# Mutating an antibody Fv against DNA damage-inducible protein I

The starting design was an antibody Fv modelled against the helices and adjoining loops of DNA damage-inducible protein I. All structures and binding effects described here were computed, not measured.

Target: MFVELIYDKRNFAGLPGARETILNELTKRMQRIFPEAEVRVKPMMTLPAINTDASKHEKELISRTVQEMFEEADMWLTEE

Starting design: VH: EVTLKESGPALVKPTQTLTLTCTFSGFRLALKIMTVGWIRQPPGKALEWLANIHGNDDKIYNPSLKNRLTISKDTSKNQVVLTMTNMDPVDTATYYCARVFLGYFNVWGQGTMVTVSS VL: DIQMTQSPSSLSASVGDRVTITCLASEDISNYLAWYQQKPGKAPKLLIYAAELLESGVPSRFSGSGSGTDYTLTISSLQPEDFATYYCQQMYNDHATFGGGTKVEIK

Folding the sequences together gives this model.
């Protein structure tokens, strides 16, 4: 299983190290539900997306986990 | 818990400018993967998207209305403001703000009804 | 801009019926499609995202399908609380477009 978060790199302009910080937190949360998941982040000039080979129910859980991660960003993302 | 709430005048006269404020909690625009948009709905009619604002201050407007719309944010107050100029009775609608996550409006405010009349 | 043509504009159905609502995009939107439910006097509620995925808390009797330009919302066994208006929405090109809505009424 792989999980890849595609995000628009313009959304994090002025936040140095954002890619690595997002990758670390996403890896931690994904491996709690899928211990063997390969986790990637891909900054692009495009709409945010979750790319994965997971099943439908697994995709729904992944999406909910990513949503919760960003709702809780004060806990893991540096201040602005 | 994520919430959004619209505030602004219930009544506006024709030609006046409407200013609406969306106050939200449970997420931050500064993180930029979660954004805010505005949608309106005239009584008995379909939903119409108005504008989105991203955390990098990118602003995207409905092309048919872009000359009348301005969207802005105050990150310190968790607020997004929509301004719509030259209001007309056909602009009478319920106005919603909503959170956008991965392209979808997944949390909505309750909406605020704006009536445009003399 | 991408136009969304939703059909039917209204339908009447009984509790327990299978209900199908369609949405046709004017160009390929690559599954960037959502379905919303709206009850009178309430804000819309997201049901389906990415054409087929259920939002958290949405009953499994709701399902989405389709690809390219043709998308379908199905309610497998209509319940009393499902009488509402349903909207499709795309945001493939950064400009959100909603369908015209489908009102589902009790027969």
């Amino acid at each position: 299983m792989f999980v890849e978060l595609i995000y628009d790199k313009r959304n994090f302009a002025g936040l140095p190290g954002a890619r690595e910080t997002i990758l670390n937190e996403l890896t931690k949360r994904m491996q709690r539900i899928f211990p063997e998941a390969e986790v990637r982040v891909k900054p692009m000039m495009t709409l945010p997306a979750i790319n994965t080979d997971a099943s439908k129910h697994e995709k729904e859980l992944i999406s909910r986990t990513v949503q919760e991660m960003f709702e809780e960003a004060d806990m893991w993302l540096t201040e602005e | 818990e994520v919430t959004l709430k619209e505030s602004g005048p219930a009544l506006v006269k024709p030609t006046q400018t409407l200013t609406l404020t969306c106050t939200f909690s449970g997420f931050r625009l500064a993180l930029k993967i979660m954004t805010v948009g505005w949608i309106r709905q005239p009584p008995g009619k379909a939903l119409e998207w108005l504008a989105n604002i991203h955390g990098n201050d990118d602003k995207i407007y409905n092309p048919s209305l872009k000359n009348r719309l301005t969207i802005s944010k105050d990150t310190s107050k968790n607020q997004v403001v929509l301004t719509m100029t030259n209001m007309d009775p056909v602009d009478t609608a319920t106005y919603y703000c909503a959170r956008v996550f991965l392209g979808y409006f997944n949390v909505w405010g309750q909406g605020t009804m704006v009536t445009v009349s003399s | 801009d991408i136009q969304m043509t939703q059909s039917p504009s209204s339908l009447s159905a009984s509790v327990g019926d299978r209900v199908t609502i369609t949405c046709l995009a004017s160009e390929d939107i690559s599954n960037y499609l959502a379905w919303y439910q709206q009850k009178p006097g309430k804000a819309p509620k997201l049901l389906i995202y990415a054409a087929e995925l259920l939002e958290s808390g949405v009953p499994s009797r709701f399902s989405g399908s389709g690809s390219g330009t043709d998308y379908t919302l199905t309610i497998s066994s209509l319940q009393p609380e499902d009488f509402a208006t349903y909207y499709c929405q795309q945001m493939y090109n950064d400009h959100a477009t909603f369908g015209g809505g489908t009102k589902v009424e009790i027969k």

Numbering is sequential along each chain. Heavy-chain CDR-H1 and CDR-H3 lay along target Val66 to Asp74, reaching also toward Asn11 and Pro48. Light-chain CDR-L2 met target Lys56, Lys59 and Glu60. Each design was built from and compared with the best so far, called the reference.

## Heavy-chain p.Arg28Lys

The mutation p.Arg28Lys left predicted binding essentially unchanged and was not kept. Lysine still rested against target Asp74 but lacked arginine's salt bridge, suggesting that this bridge mattered little in the starting pose.

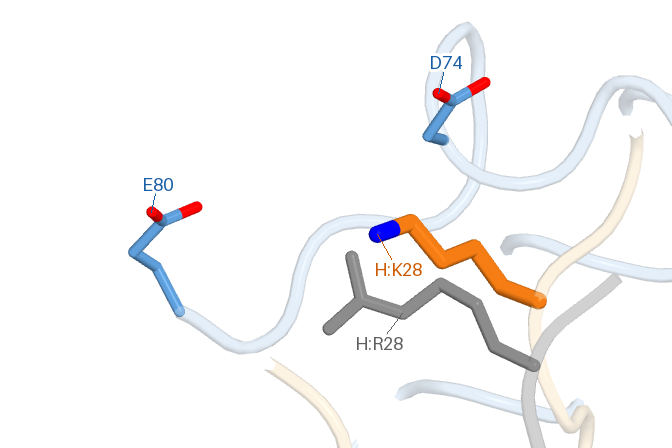
Heavy-chain p.Arg28Lys, old side chain gray and new orange, with target Asp74 and Glu80 in blue. These views use one predicted model apiece and draw its polar contacts as dashes; the text counts only contacts that most of the models share.

## Heavy-chain p.Ile33Trp

Neither a predicted gain nor a loss followed p.Ile33Trp, so the reference stood. Isoleucine had touched target Leu5 and Phe70. In a shifted pose, the bulkier tryptophan met Asn11, Phe12, Leu15 and Leu77, apparently an even exchange of largely hydrophobic patches.

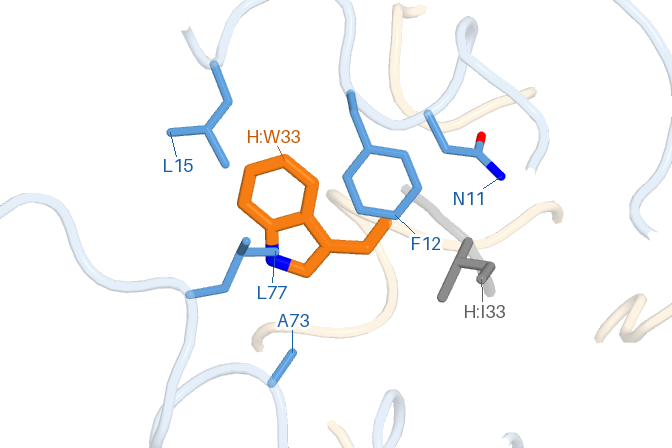
Heavy-chain p.Ile33Trp near target Phe12 and Leu77, with the old binder superimposed on the new pose.

## Light-chain p.Tyr49Arg + p.Leu53Tyr

Combining p.Tyr49Arg + p.Leu53Tyr caused a large predicted loss. The framework tyrosine had hydrogen-bonded to target Ser63, and the leucine had lain against Lys56, Lys59 and Glu60. The variant could not be placed reliably, leaving its contacts unknown.

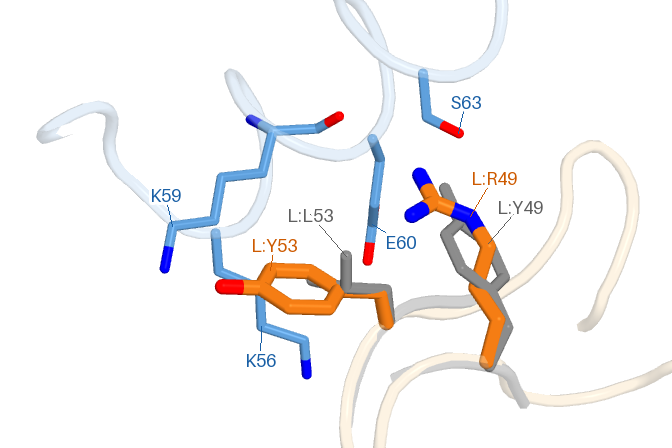
Light-chain p.Tyr49Arg + p.Leu53Tyr overlaid on the earlier pose, with target Lys56, Lys59, Glu60 and Ser63.

## Heavy-chain p.Ile33Val + p.Phe101Lys

A predicted loss followed p.Ile33Val + p.Phe101Lys. The binder moved, bringing valine to target Phe12 and Leu77. Lysine formed a salt bridge with target Glu71, which may not have repaid the loss of phenylalanine's packing against Val66 and Gln67, although neither mutation was isolated.

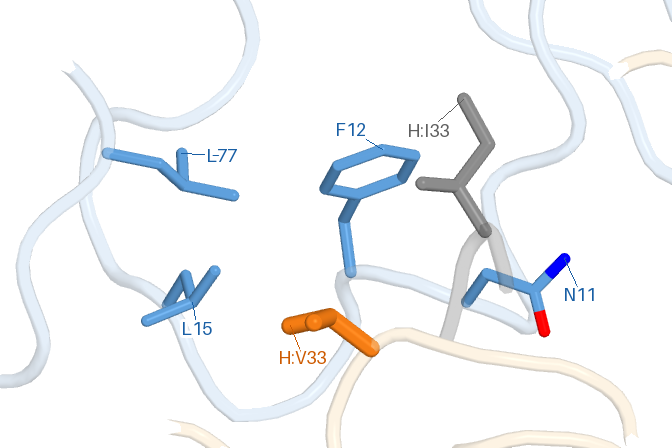
Heavy-chain p.Ile33Val near target Phe12 and Leu77, with the old binder superimposed on the new pose.

## Heavy-chain p.Lys32Arg + p.Leu102Met

The pair p.Lys32Arg + p.Leu102Met gave a predicted gain and became the reference. Arginine lost lysine's backbone hydrogen bond to target Asn11 but formed a salt bridge with Asp8, despite the nearby positive Arg10. Flexible methionine kept leucine's contacts with target Pro48 and Ile50 and added Ala49. Either mutation could have been responsible.

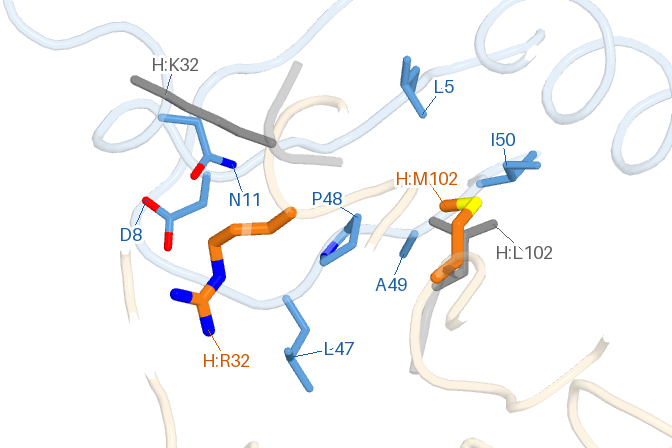
Heavy-chain p.Lys32Arg + p.Leu102Met with target Asp8, Asn11 and Pro48 to Ile50.

## Light-chain p.Leu53Gln

With p.Leu53Gln came a predicted loss. Whereas leucine had spanned target Lys56, Lys59 and Glu60, glutamine only grazed Lys59, and the pose changed. The hydrocarbon stems of these charged residues probably suited a nonpolar neighbor.

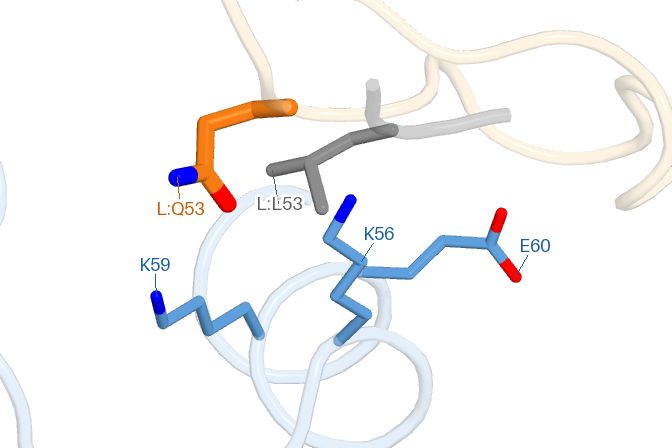
Light-chain p.Leu53Gln with target Lys56, Lys59 and Glu60.

## Heavy-chain p.Met102Asp

The predicted loss from p.Met102Asp was large, and no dependable pose emerged. Methionine had nestled against target Pro48, Ala49 and Ile50, where a short, charged side chain would presumably shed water without finding a compensating partner.

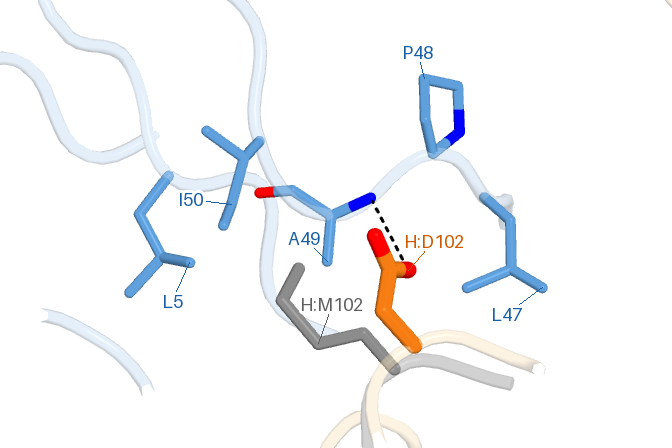
Heavy-chain p.Met102Asp with target Leu5 and Leu47 to Ile50.

## Heavy-chain p.Ile33His

Introducing p.Ile33His produced a predicted gain and was carried forward. The binder resettled, moving this position from target Leu5, Pro48 and Phe70 to Phe12 and Leu77. Histidine also hydrogen-bonded to target Glu79 and the Asn11 backbone. Tryptophan had reached this patch without those bonds, suggesting that a compact polar ring suited it better. Heavy-chain Arg28 meanwhile gained contacts around target Asp74.

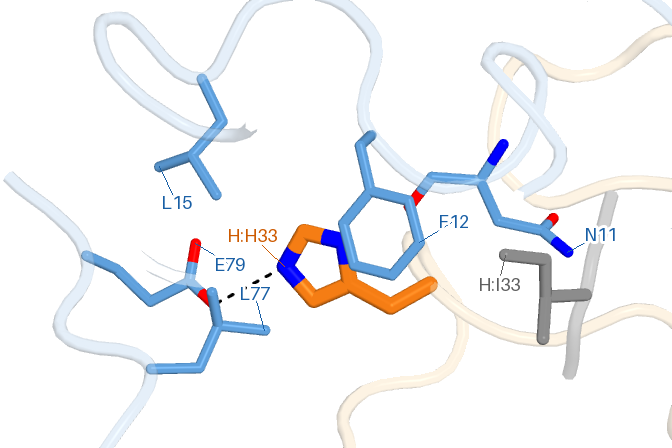
Heavy-chain p.Ile33His near target Asn11, Phe12, Leu77 and Glu79, with the old binder superimposed on the new pose.

## Heavy-chain p.Gly55Asp + light-chain p.Leu54His

Together, p.Gly55Asp + p.Leu54His brought a predicted loss. Both positions kept their backbone hydrogen bonds, while aspartate added packing against target Asn11 and histidine a bond to Glu60. These contacts did not explain the loss, though elsewhere heavy-chain Arg28 lost its hold on target Glu72, Met75 and the Asp74 backbone.

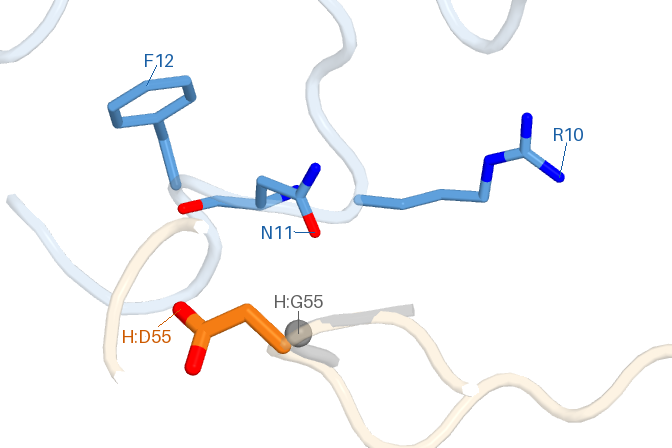
Heavy-chain p.Gly55Asp with target Arg10, Asn11 and Phe12.

## Heavy-chain p.Arg28Tyr

The design carrying p.Arg28Tyr showed a predicted loss. Arginine had lain along target Glu72, Asp74 and Met75, holding Asp74 through a salt bridge and a backbone hydrogen bond. Tyrosine retained only Met75, suggesting that this acidic patch favored a long cation in the current pose.

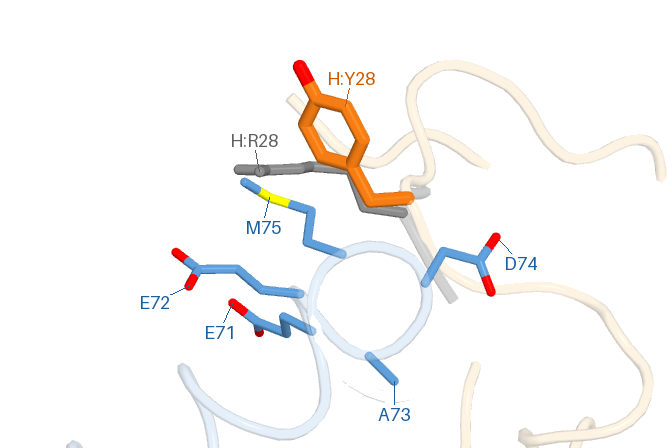
Heavy-chain p.Arg28Tyr with target Glu71 to Met75.

## Heavy-chain p.His54Tyr

A predicted gain made p.His54Tyr part of the reference. Tyrosine gave up histidine's hydrogen bond to target Arg10 but covered both Arg10 and Asp8, so broader packing may have mattered more. Light-chain Tyr32 also gained hydrogen bonds to the target backbone at Leu47 and Pro48.

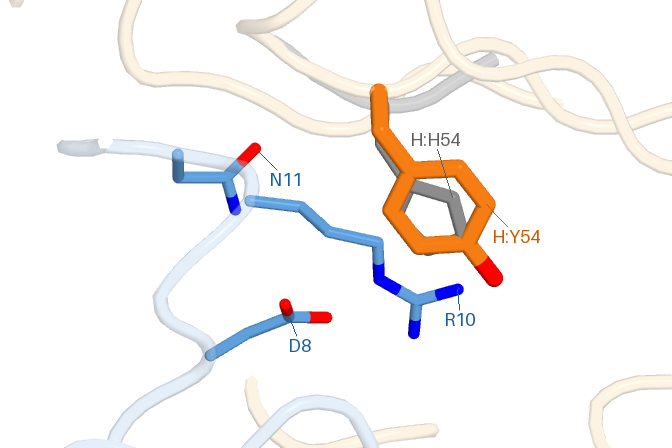
Heavy-chain p.His54Tyr with target Asp8, Arg10 and Asn11.

## Heavy-chain p.His33Leu + p.Asn56His

A large predicted loss accompanied p.His33Leu + p.Asn56His. Leucine, unable to make histidine's side-chain hydrogen bonds, sat against target Pro48 and Phe70 in an altered pose. Heavy-chain His56 bonded to the backbone of target Arg10 and Asn11, replacing asparagine's backbone pairing with Arg10. The two effects could not be separated.

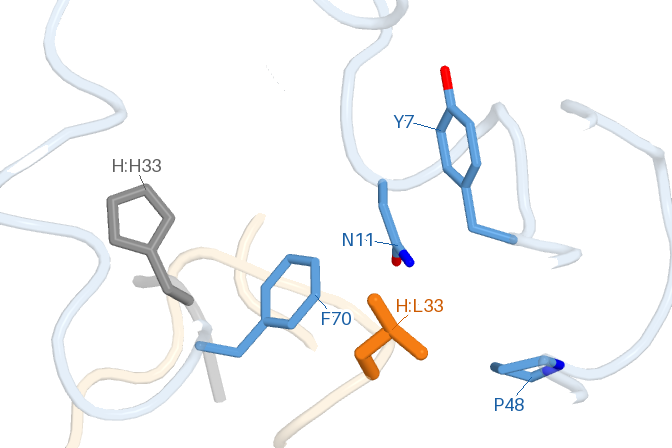
Heavy-chain p.His33Leu near target Pro48 and Phe70, with the old binder superimposed on the new pose.

## Heavy-chain p.Arg32Lys + p.Tyr104Arg

The combination p.Arg32Lys + p.Tyr104Arg yielded a predicted gain and was retained. Heavy-chain Arg32 had by then paired with target Glu79, and the restored lysine preserved that salt bridge. Heavy-chain Arg104 hydrogen-bonded to target Gln67, whereas tyrosine had lacked a consistent partner. That bond plausibly helped, but neither mutation was tested alone.

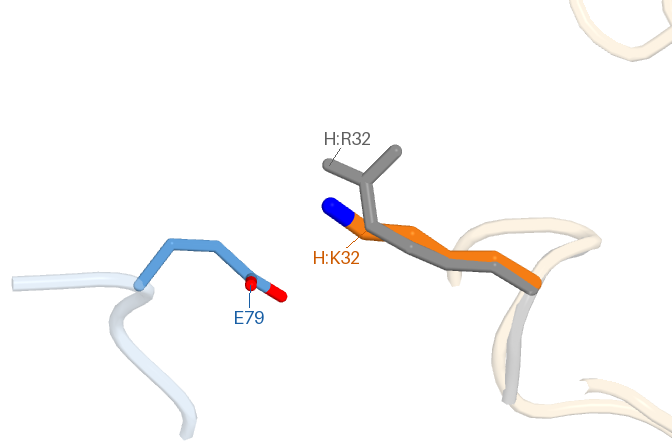
Heavy-chain p.Arg32Lys with target Glu79.

## Heavy-chain p.His33Ile + p.Met102Gln

Making p.His33Ile + p.Met102Gln led to a predicted loss. Of histidine's target partners, isoleucine kept only Phe12. Glutamine touched target Pro48 and bonded to the Ala49 backbone but surrendered Leu5 and Ile50. Lost hydrogen bonds at one site and lost hydrophobic packing at the other may both have contributed.

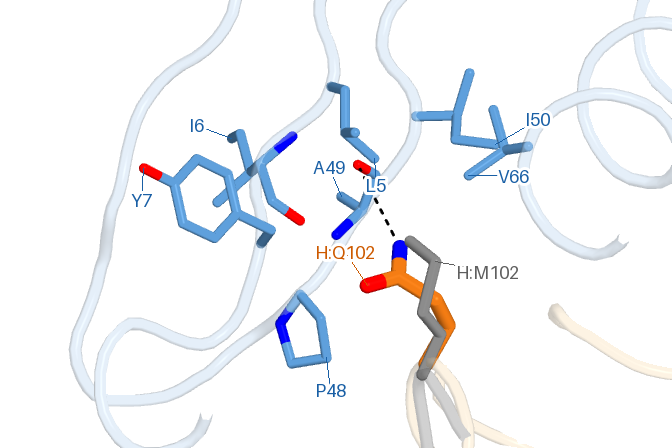
Heavy-chain p.Met102Gln with target Leu5 and Pro48 to Ile50.

## Heavy-chain p.Arg28Gln + light-chain p.Glu52Asp

For p.Arg28Gln + p.Glu52Asp, the result was a predicted loss. Neutral glutamine merely rested on target Asp74, without arginine's salt bridge or wider contacts. Aspartate made a backbone hydrogen bond to target Lys56, which glutamate had only brushed. The earlier tyrosine result pointed tentatively to the missing arginine.

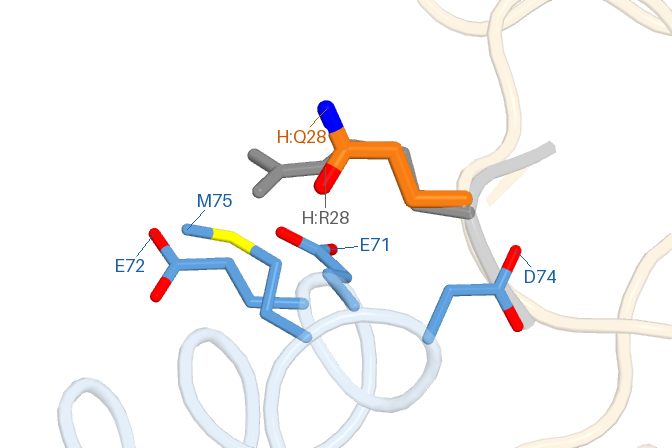
Heavy-chain p.Arg28Gln with target Glu72, Asp74 and Met75.

## Light-chain p.Leu53Tyr

On its own, p.Leu53Tyr caused a large predicted loss. Tyrosine preserved leucine's packing against target Lys59 and Glu60 and added a hydrogen bond to Lys59, so the contacts offered no explanation. Like glutamine, it may have fitted less well than a compact aliphatic side chain.

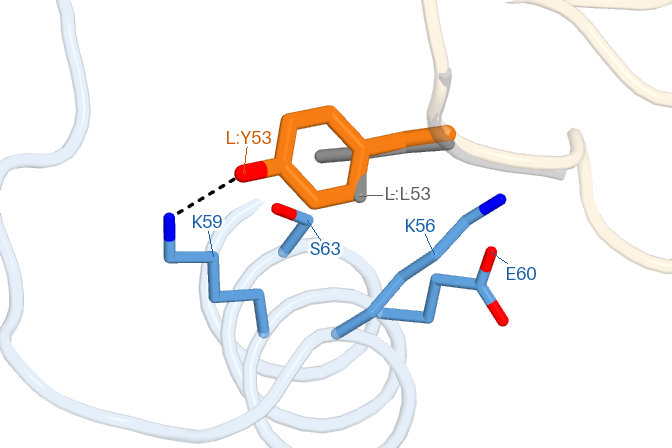
Light-chain p.Leu53Tyr with target Lys56, Lys59, Glu60 and Ser63.

## Heavy-chain p.Gly103Arg + light-chain p.Tyr92Val

Predicted binding stayed about level with p.Gly103Arg + p.Tyr92Val, and neither was kept. Where glycine had skimmed target Pro48, arginine lay against Leu47 and bonded to the backbone of both. Valine largely gave up tyrosine's contact with target Leu47, so the changes may have cancelled.

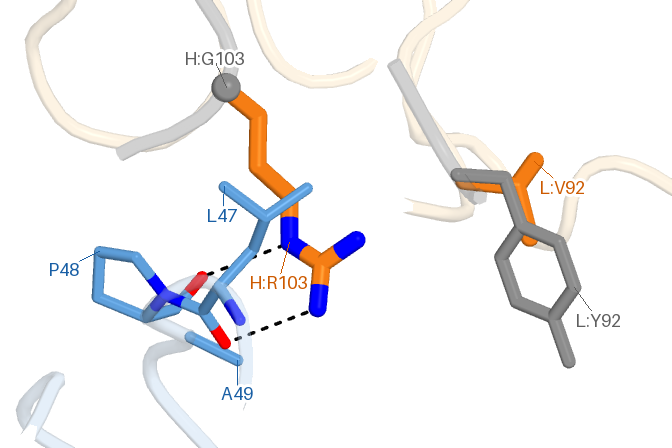
Heavy-chain p.Gly103Arg + light-chain p.Tyr92Val with target Leu47, Pro48 and Ala49.

## Heavy-chain p.Ile33His + p.His54Tyr + p.Leu102Met + p.Tyr104Arg

The best design carried p.Ile33His + p.His54Tyr + p.Leu102Met + p.Tyr104Arg, with the light chain unchanged. It showed a large predicted gain over the start and a confidently modelled interface.

Final design: VH: EVTLKESGPALVKPTQTLTLTCTFSGFRLALKHMTVGWIRQPPGKALEWLANIYGNDDKIYNPSLKNRLTISKDTSKNQVVLTMTNMDPVDTATYYCARVFMGRFNVWGQGTMVTVSS VL: DIQMTQSPSSLSASVGDRVTITCLASEDISNYLAWYQQKPGKAPKLLIYAAELLESGVPSRFSGSGSGTDYTLTISSLQPEDFATYYCQQMYNDHATFGGGTKVEIK

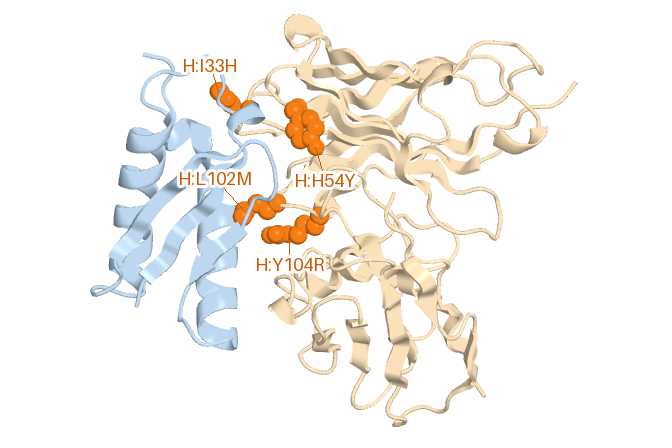
The final complex, target pale blue and binder pale orange, with side chains differing from the start as orange spheres.

The predictions favored a polar ring at heavy-chain 33, where histidine combined packing against target Phe12 and Leu77 with hydrogen bonds to Asn11 and Glu79. In that pose, they favored heavy-chain Arg28 at target Asp74, and the broad ring of heavy-chain Tyr54 over target Asp8 and Arg10. Positive heavy-chain Lys32 and Arg104 engaged target Glu79 and Gln67, although their separate contributions remained uncertain.

Hydrophobic side chains were preferred elsewhere: heavy-chain Met102 against target Leu5 and Pro48 to Ile50, light-chain Leu53 against target Lys59 and Glu60, and probably heavy-chain Phe101 against target Val66 and Phe70. The predictions argued against aspartate at heavy-chain 102, glutamine or tyrosine at light-chain 53, and uncharged replacements for heavy-chain Arg28, and they did not reliably reward an extra hydrogen bond or salt bridge.